The target was a MutT/nudix family protein from Vibrio, possibly a single domain of it.

Target sequence: MKHLSKAIVVQDGKVLVQETVKSSSGAKVIDFPLGRVSDNESATDAARKLIVESDSNNVQHAATFSGVNEKGGRTYYAIFKADAQVKLKLAQSDMPESTRWVAPKDLPLNDFYAEDIDFIKTHLPQYS

Starting nanobody, numbered sequentially rather than by an antibody scheme: QVQLVESGGGLVQAGGSLRLSCAASGNIGFINAMGWYRQTPGSQRELVATIEIDDNGEAGNTNYVDSVKGRFTISGDNAKNTVYLQMSSLKPEDTAVYYCNLKEIDLHDEEEYEYWGQGTQVTVSS

Structure prediction before any mutation:
């Protein structure tokens, strides 16, 4: 079973999101930075790789949660907190213009994948 | 949402060589495989070579149609989302439009999606 891990990067009370499209339909969707979990790799470590290719030591892992997608696959949400003054970079991505920082209360929930909404409502506020 | 752009085609004499390139861009998910297919007018598109991409994004197994084994080599550059086809000892029967193919998996729905380039012409004169 292939597993998906999302890096939930929180800085200054905002979370980093990416605007993209669904492969199934081309419809616009909002997501978090994501990666595949390799064999013999934790979901938290897979998500950490997405933060700054050169170094992510400026961020602290706070918690990892999981949920089940519509096909029964598992998505992990690894939360990382960065100090306000840290300049963050993501690992190379094909959609760099698509990223933005959004306060959790301003996240347009209907634009996310359905399985992410529960994480956003239930867990994200405690860490923002 | 994935765009594939082929290059490197052209006219070459029999026995010659060409190197095809295919660069992928756009909203690329996780690549399972890339490859080259070819087609002549009136025929179905046929497999030439494929290269599998492992869970770490590294090049894995390659497969070739028998008629090109020992003459063509597929390779990838993961940093550039690019696949190459090195074509050597070319024959007139290699004349075709060559198409790049990419197979992506979307881990949100665990479905595979397939994308094709516009093609590049290879003509081998006798």
């Amino acid at each position: 079973m292939k597993h998906l891990s999302k890096a939930i990067v929180v800085q200054d009370g905002k979370v980093l999101v990416q605007e993209t499209v669904k492969s199934s339909s081309g419809a616009k969707v909002i997501d978090f930075p994501l990666g595949r979990v390799s064999d013999n790799e934790s979901a938290t470590d897979a998500a950490r790789k997405l933060i700054v290719e050169s170094d992510s030591n400026n961020v602290q892992h706070a918690a990892t949660f999981s949920g089940v997608n519509e096909k029964g696959g598992r998505t992990y949400y690894a939360i990382f907190k960065a100090d306000a003054q840290v300049k963050l970079k993501l690992a190379q991505s094909d959609m760099p213009e698509s990223t933005r920082w959004v306060a959790p209360k301003d996240l347009p929930l209907n634009d996310f994948y359905a399985e992410d909404i529960d994480f956003i409502k239930t867990h994200l506020p405690q860490y923002s | 949402q994935v765009q594939l752009v082929e290059s490197g085609g052209g006219l070459v004499q029999a026995g010659g060589s060409l190197r095809l390139s295919c660069a992928a861009s756009g909203n690329i998910g996780f690549i399972n495989a890339m490859g080259w297919y070819r087609q002549t007018p009136g025929s179905q598109r046929e497999l030439v070579a494929t290269i599998e991409i492992d869970d770490n994004g590294e090049a894995g197994n390659t497969n070739y149609v028998d008629s090109v084994k020992g003459r063509f080599t597929i390779s990838g550059d993961n940093a550039k989302n690019t696949v190459y086809l090195q074509m050597s000892s070319l024959k007139p029967e290699d004349t075709a439009v060559y198409y790049c193919n990419l197979k992506e998996i979307d881990l949100h729905d665990e479905e595979e999606y397939e994308y094709w380039g516009q093609g590049t012409q290879v003509t081998v004169s006798s």

None of these binders was made or tested, so all structures and binding effects are predictions.

The first mutant was p.His108Tyr, in CDR3. The binder's His108 had rested against target Leu4 and Tyr113 and hydrogen-bonded to target Lys6 and Asp31. This mutant ranked far worse than the starting design and could not be placed reliably on the target. Histidine can donate and accept hydrogen bonds through a compact ring, an arrangement that the longer tyrosine probably could not reproduce. The starting design remained the current lead.

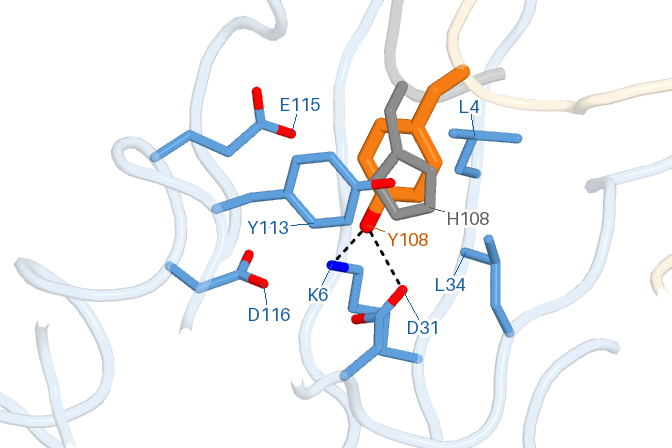
Close-up of p.His108Tyr near target Leu4, Lys6, Asp31 and Tyr113, with the old side chain gray, the new one orange and target residues blue. Dashes in these pictures mark polar contacts in a single prediction; only those that persist from model to model count as bonds in the text.

Next came p.Phe30His/p.Glu110Phe. Phe30, in CDR1, had lain against target Leu34, Gly35 and Arg36, while Glu110, in CDR3, only grazed target Lys2, Asn69 and Gly73. Predicted binding was essentially unchanged, and the lead stayed. His30 just brushed Gly35, Phe110 leaned on Lys2, and the binder's Leu107 exchanged Lys2 for Leu34 and Gly35. Gains and losses may have cancelled.

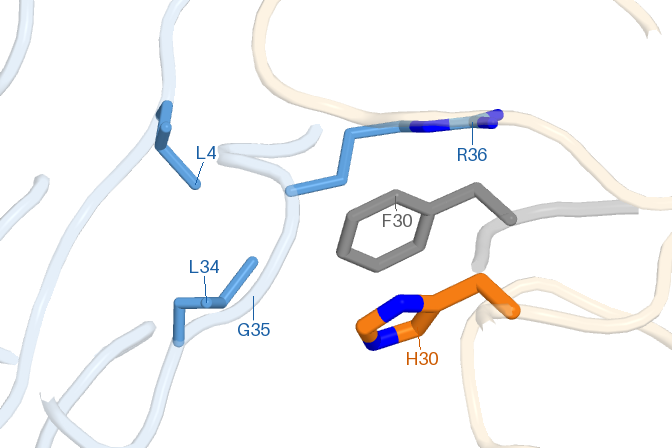
The p.Phe30His site with target Leu4, Leu34, Gly35 and Arg36.

The mutation p.Phe30Asn replaced the same ring, which covered target Leu34, Gly35 and Arg36, with a small amide. It was predicted to impair binding and gave no dependable binding geometry. Asparagine likely offered too little surface to cover this patch, a job that histidine's flat ring might still have partly done.

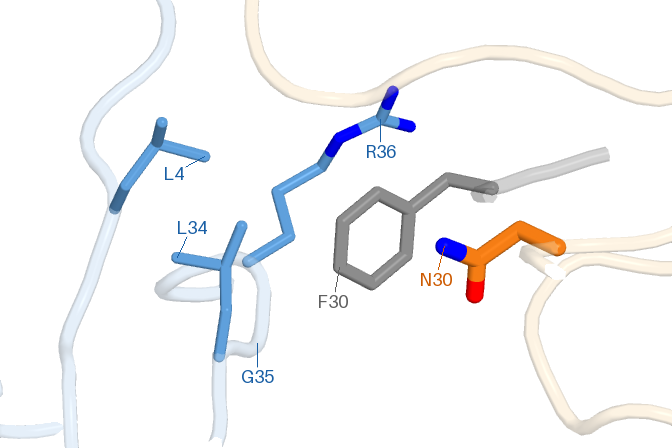
Target Leu4, Leu34, Gly35 and Arg36 around p.Phe30Asn.

In p.Ile105Pro/p.Tyr113Phe, both mutations fell in CDR3, where Ile105 had touched target Lys2 and the binder's Tyr113 had met target Ser23 and Ser24. The pair came out behind in the prediction, with its placement uncertain. Proline could have constrained the loop, or the missing hydroxyl could have mattered; the effects were not separable.

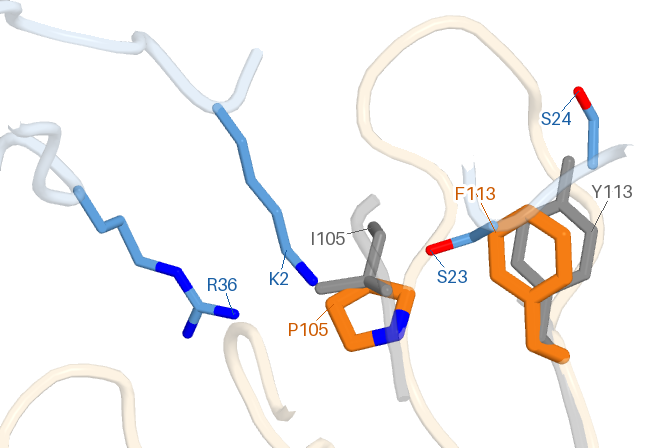
The p.Ile105Pro/p.Tyr113Phe mutant laid onto the earlier pose, with target Lys2, Ser23, Ser24 and Arg36.

At the end of CDR3, p.Tyr115Arg changed a residue that only skimmed target Ser23. It ranked about level with the current lead and was not kept. Arg115 hydrogen-bonded to the Ser23 backbone, but the binder's Glu104 lost its bond to that serine, so the exchange probably brought no net benefit.

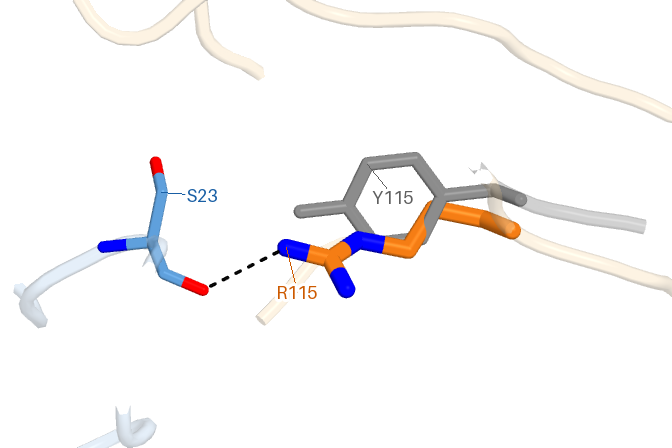
The p.Tyr115Arg mutation beside target Ser23.

The mutant p.Asn56Tyr/p.Glu58Lys altered CDR2. Asn56 had hydrogen-bonded to target Ser38, and Glu58 had no lasting contact with the target. This design was predicted to bind better and became the current lead.

The nanobody settled into a different position, with Tyr56 hydrogen-bonding to the backbone of target Ala46 and lying against Lys49 and Leu50, all helical residues. Lys58 found no regular partner. In CDR3, Asp106 gained a bond to the target's Ser23 backbone and Leu107 traded target Lys2 for Leu34 and Gly35, while His108 left target Leu4. Tyrosine plausibly suited the helix by combining a nonpolar ring with a polar tip, although the charge reversal at position 58 may also have contributed.

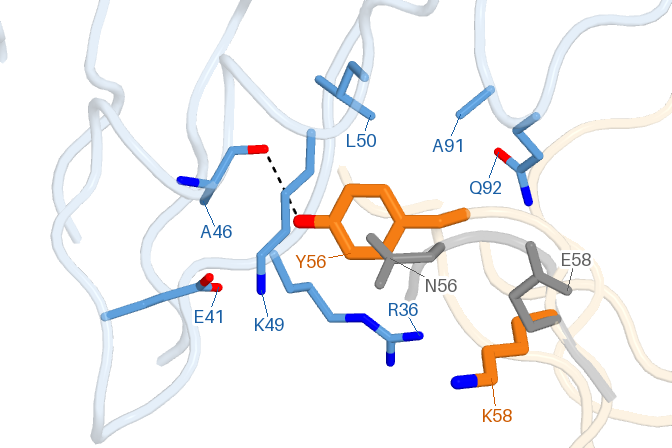
The p.Asn56Tyr/p.Glu58Lys sites, with the old binder laid onto the new pose, near target Ala46, Lys49 and Leu50.

On this background, p.Glu110Thr shortened a side chain that now touched target Lys2 and Lys71 and hydrogen-bonded to the Lys2 backbone. The mutant ranked worse. Thr110 held no persistent contact, and the binder's Asp106 lost a bond to target Ser23, although Asp109 came to rest on Lys71. Threonine was probably too short to reach this edge of the site.

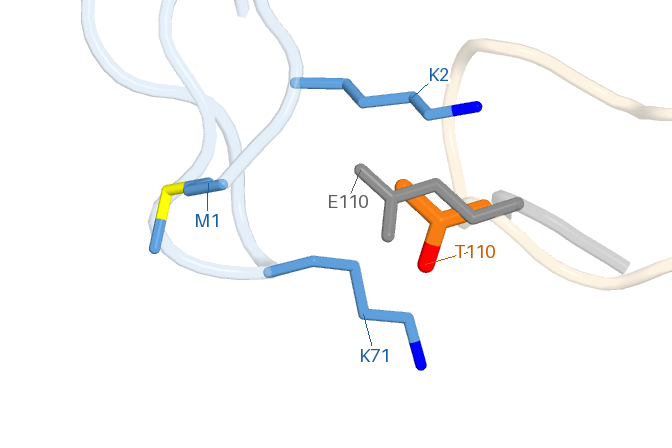
Position 110 in p.Glu110Thr, with target Met1, Lys2 and Lys71.

With p.Leu107Trp, a double ring replaced the CDR3 leucine nestled among target Leu4, Leu34, Gly35 and Arg36. It was expected to hurt binding severely, and no trustworthy complex emerged. The space along these strands was likely too tight for tryptophan.

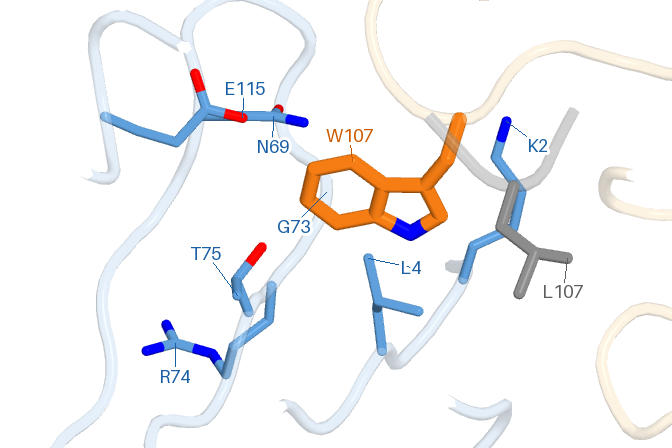
The p.Leu107Trp mutation shown with target Lys2, Leu4, Asn69, Thr75 and Glu115.

The following mutant was p.Phe30Leu/p.Asp54Val. In the current lead, Phe30 contacted target Leu34 and Gln92, whereas Asp54 in CDR2 had no regular target partner. The prediction put this pair behind. The binder moved, Leu30 only grazed target Arg36, and Val54 remained unengaged. The binder's Asp55 lost its packing and salt bridge with Arg36, and its Gln1 took over target Val21 as Asn27 moved to Thr20. The result fitted a preference for a ring at position 30, but valine could equally have disturbed neighboring Asp55.

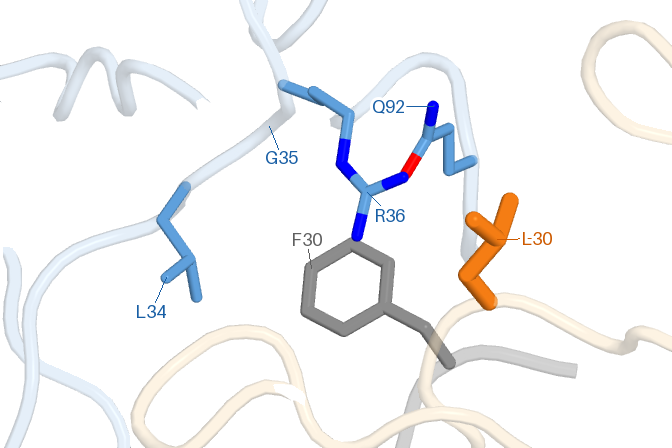
The p.Phe30Leu site with target Leu34, Gly35, Arg36 and Gln92.

The pair p.Gly57Glu/p.Leu107Ile changed a CDR2 glycine that lightly touched target Gln92 and the leucine seated on target Leu4, Leu34, Gly35 and Arg36. It ranked far worse, and its position on the target was unresolved. Isoleucine branches closer to the backbone and may have fitted poorly, or CDR2 may have needed glycine's flexibility.

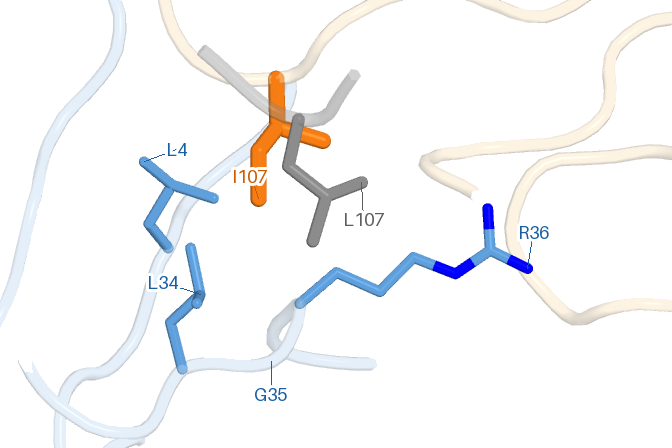
Target Leu4, Leu34, Gly35 and Arg36 around p.Leu107Ile.

In CDR1, p.Ile31Leu swapped isomers at a residue with no sustained target contact. The mutant was predicted to bind worse. Leu31 also stayed clear of the target, but the binder's Phe30 lost its packing against target Leu34, as did Asp55 against target Arg36. Ile31 may therefore have supported the loops that carried those contacts.

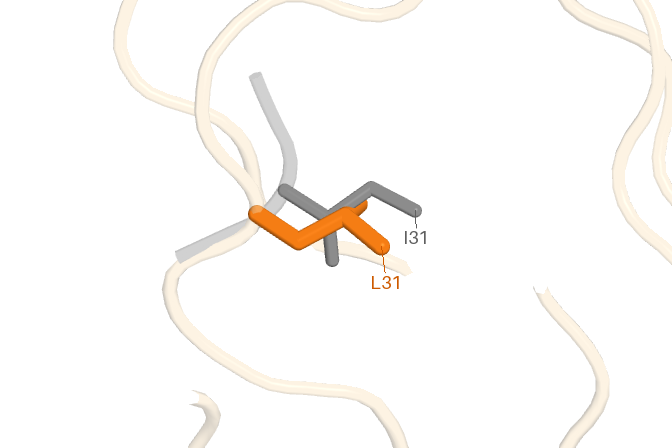
The p.Ile31Leu mutation, with no target residue close enough to be drawn.

Hydroxyl groups were removed in p.Tyr56Phe/p.Tyr113Phe. Tyr56 had bonded to the target's Ala46 backbone and touched Lys49 and Leu50, and the binder's Tyr113 had lain against target Ser23 and Ser24. The mutant ranked below the current lead. Both rings kept their packing, but the Ala46 bond disappeared, along with a bond from the binder's Asp106 to Ser23. Losing the anchor on the helix was a plausible cause, though neither mutation was tried alone.

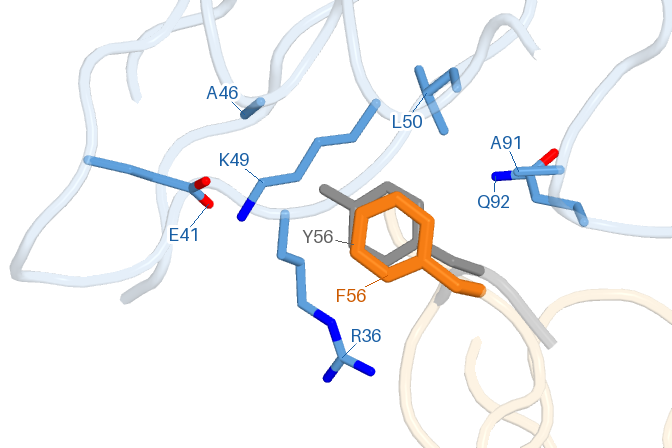
The p.Tyr56Phe site with target Ala46, Lys49, Leu50 and Ala91.

The mutation p.Asp109Glu lengthened an acidic CDR3 residue that made only glancing contact with target Ser24 and Lys71. It was predicted to improve binding and was carried forward into the current lead. Glu109 hydrogen-bonded to Ser24, suggesting that the extra methylene brought the carboxylate within reach of this polar loop.

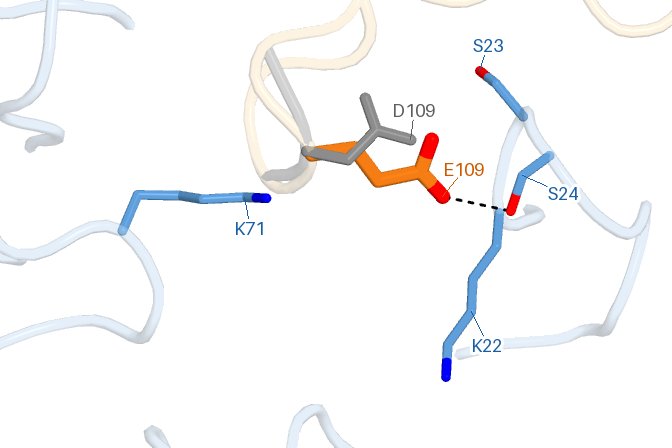
The p.Asp109Glu mutation with target Lys22, Ser23, Ser24 and Lys71.

CDR2 changed again in p.Asp55Tyr/p.Tyr56Phe. Asp55 had rested on target Gly35 and Arg36, forming both a salt bridge and a backbone hydrogen bond with the arginine. Tyr56 had bonded to target Ala46 and contacted Lys49, Leu50 and Ala91. This mutant came out far behind in the prediction and lacked a credible docked position. Since the earlier Phe56 mutant had still docked, replacing the arginine's acidic partner with a bulky ring probably added much of the damage.

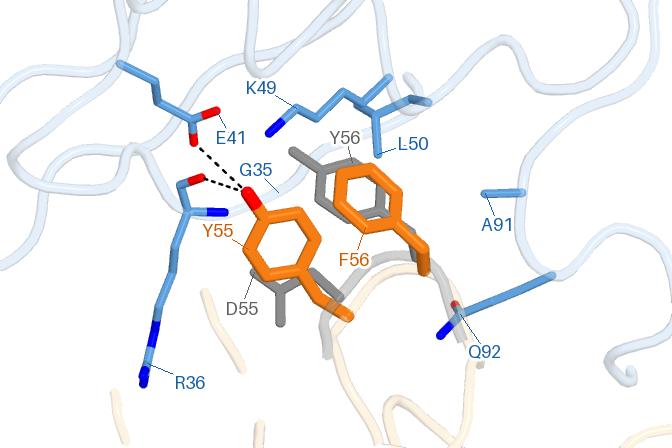
The p.Asp55Tyr/p.Tyr56Phe pair with target Gly35, Arg36, Lys49 and Leu50.

In p.Tyr56Lys/p.Tyr113Phe, lysine replaced the tyrosine held by target Ala46, Lys49, Leu50 and Ala91, and phenylalanine replaced the one against target Ser23. Binding was predicted to be much worse, and the complex could not be modelled with confidence. Phe113 had also been present in a mutant that docked, so Lys56 was the likelier culprit: it removed the ring and would have put a positive charge near Lys49.

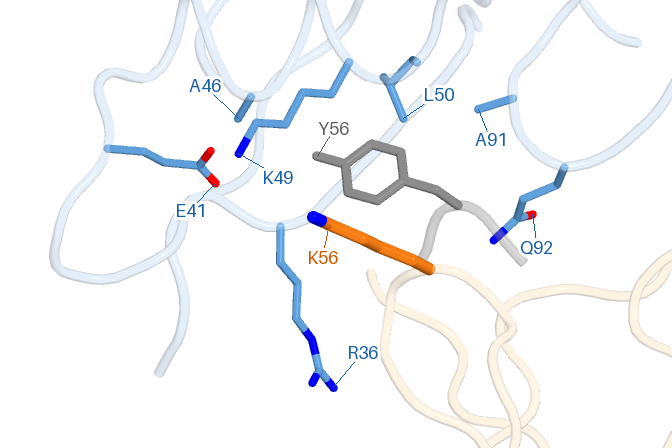
Target Ala46, Lys49, Leu50 and Ala91 around p.Tyr56Lys.

The charge reversal p.Glu110Arg affected a residue then leaning on target Lys71. It made no appreciable difference to the ranking, and glutamate was retained. Arg110 kept that contact and bonded to the backbones of target Lys2 and Gly72. The binder's Glu109 exchanged its Ser24 bond for a salt bridge with Lys71, and Leu107 lost touch with target Gly35. Taken with the phenylalanine and threonine mutants, this suggested that reach mattered more than charge at position 110.

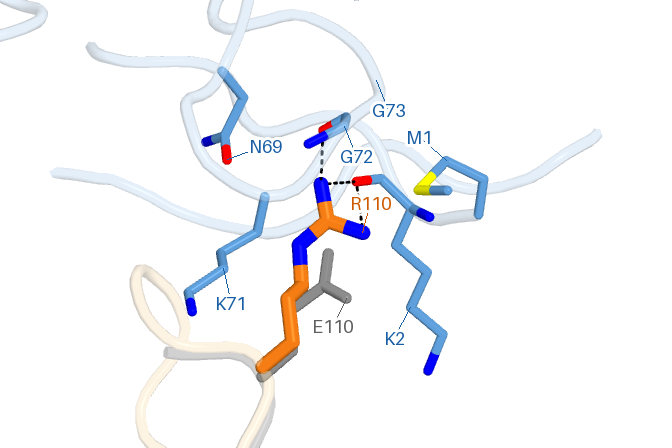
The p.Glu110Arg mutation with target Lys2, Lys71 and Gly72.

The mutation p.Glu104Gln neutralized a CDR3 residue that had hydrogen-bonded to target Ser23. This mutant came out ahead in the prediction and became the current lead. Gln104 only brushed Ser23, but the binder's Glu109 now lay against target Ser24 and bonded to the backbones of both serines. Removing a charge from the acid-rich CDR3 may have let Glu109 settle more closely onto the target loop.

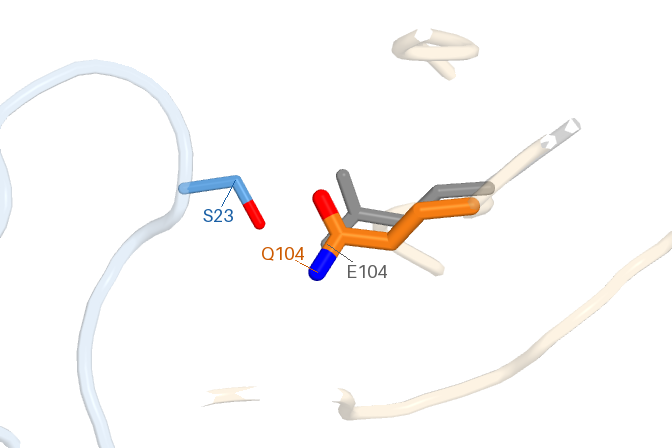
The p.Glu104Gln mutation next to target Ser23.

That design, carrying p.Asn56Tyr/p.Glu58Lys/p.Glu104Gln/p.Asp109Glu, was the best overall. It ranked far better than the starting nanobody, and its interface was predicted with confidence.

Final sequence: QVQLVESGGGLVQAGGSLRLSCAASGNIGFINAMGWYRQTPGSQRELVATIEIDDYGKAGNTNYVDSVKGRFTISGDNAKNTVYLQMSSLKPEDTAVYYCNLKQIDLHEEEEYEYWGQGTQVTVSS

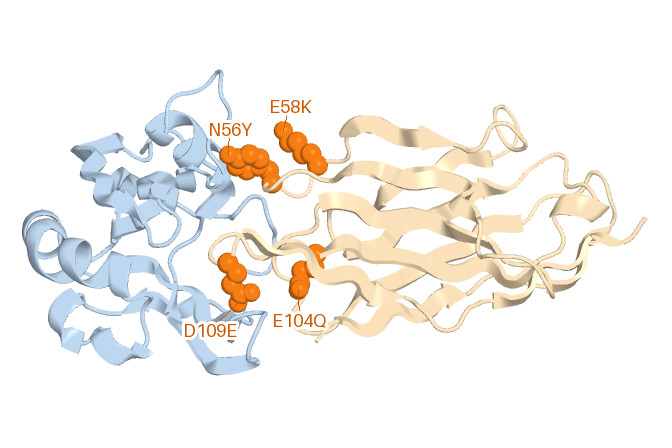
The whole final complex, with the target pale blue, the binder pale orange and side chains that differ from the start as orange spheres.

For this target, the predictions favored a central set of closely fitted binder residues: His108 bonding to target Lys6 and Asp31, Leu107 against target Leu4 and Leu34 through Arg36, and an acidic Asp55 paired with Arg36, which binder Asn32 also engaged in the final model. The target's helix at Ala46, Lys49 and Leu50 appeared to suit tyrosine at binder position 56, with both its ring and its hydroxyl. The target's Ser23 and Ser24 loop favored hydrogen-bonding partners, supplied by Asp106 and the longer Glu109, with neutral Gln104 and the binder's Tyr113 alongside. Binder position 30 seemed to want a flat ring near target Leu34, and position 110 a long side chain reaching target Lys2 and Lys71.

The predictions argued against larger aromatics at binder positions 107 and 108, short side chains at 30 and 110, and replacing Ile31, despite its lack of direct contact. Losing the acid at 55, placing lysine at 56, putting proline at 105 and replacing Gly57 also looked unfavorable, although each was seen only alongside another mutation.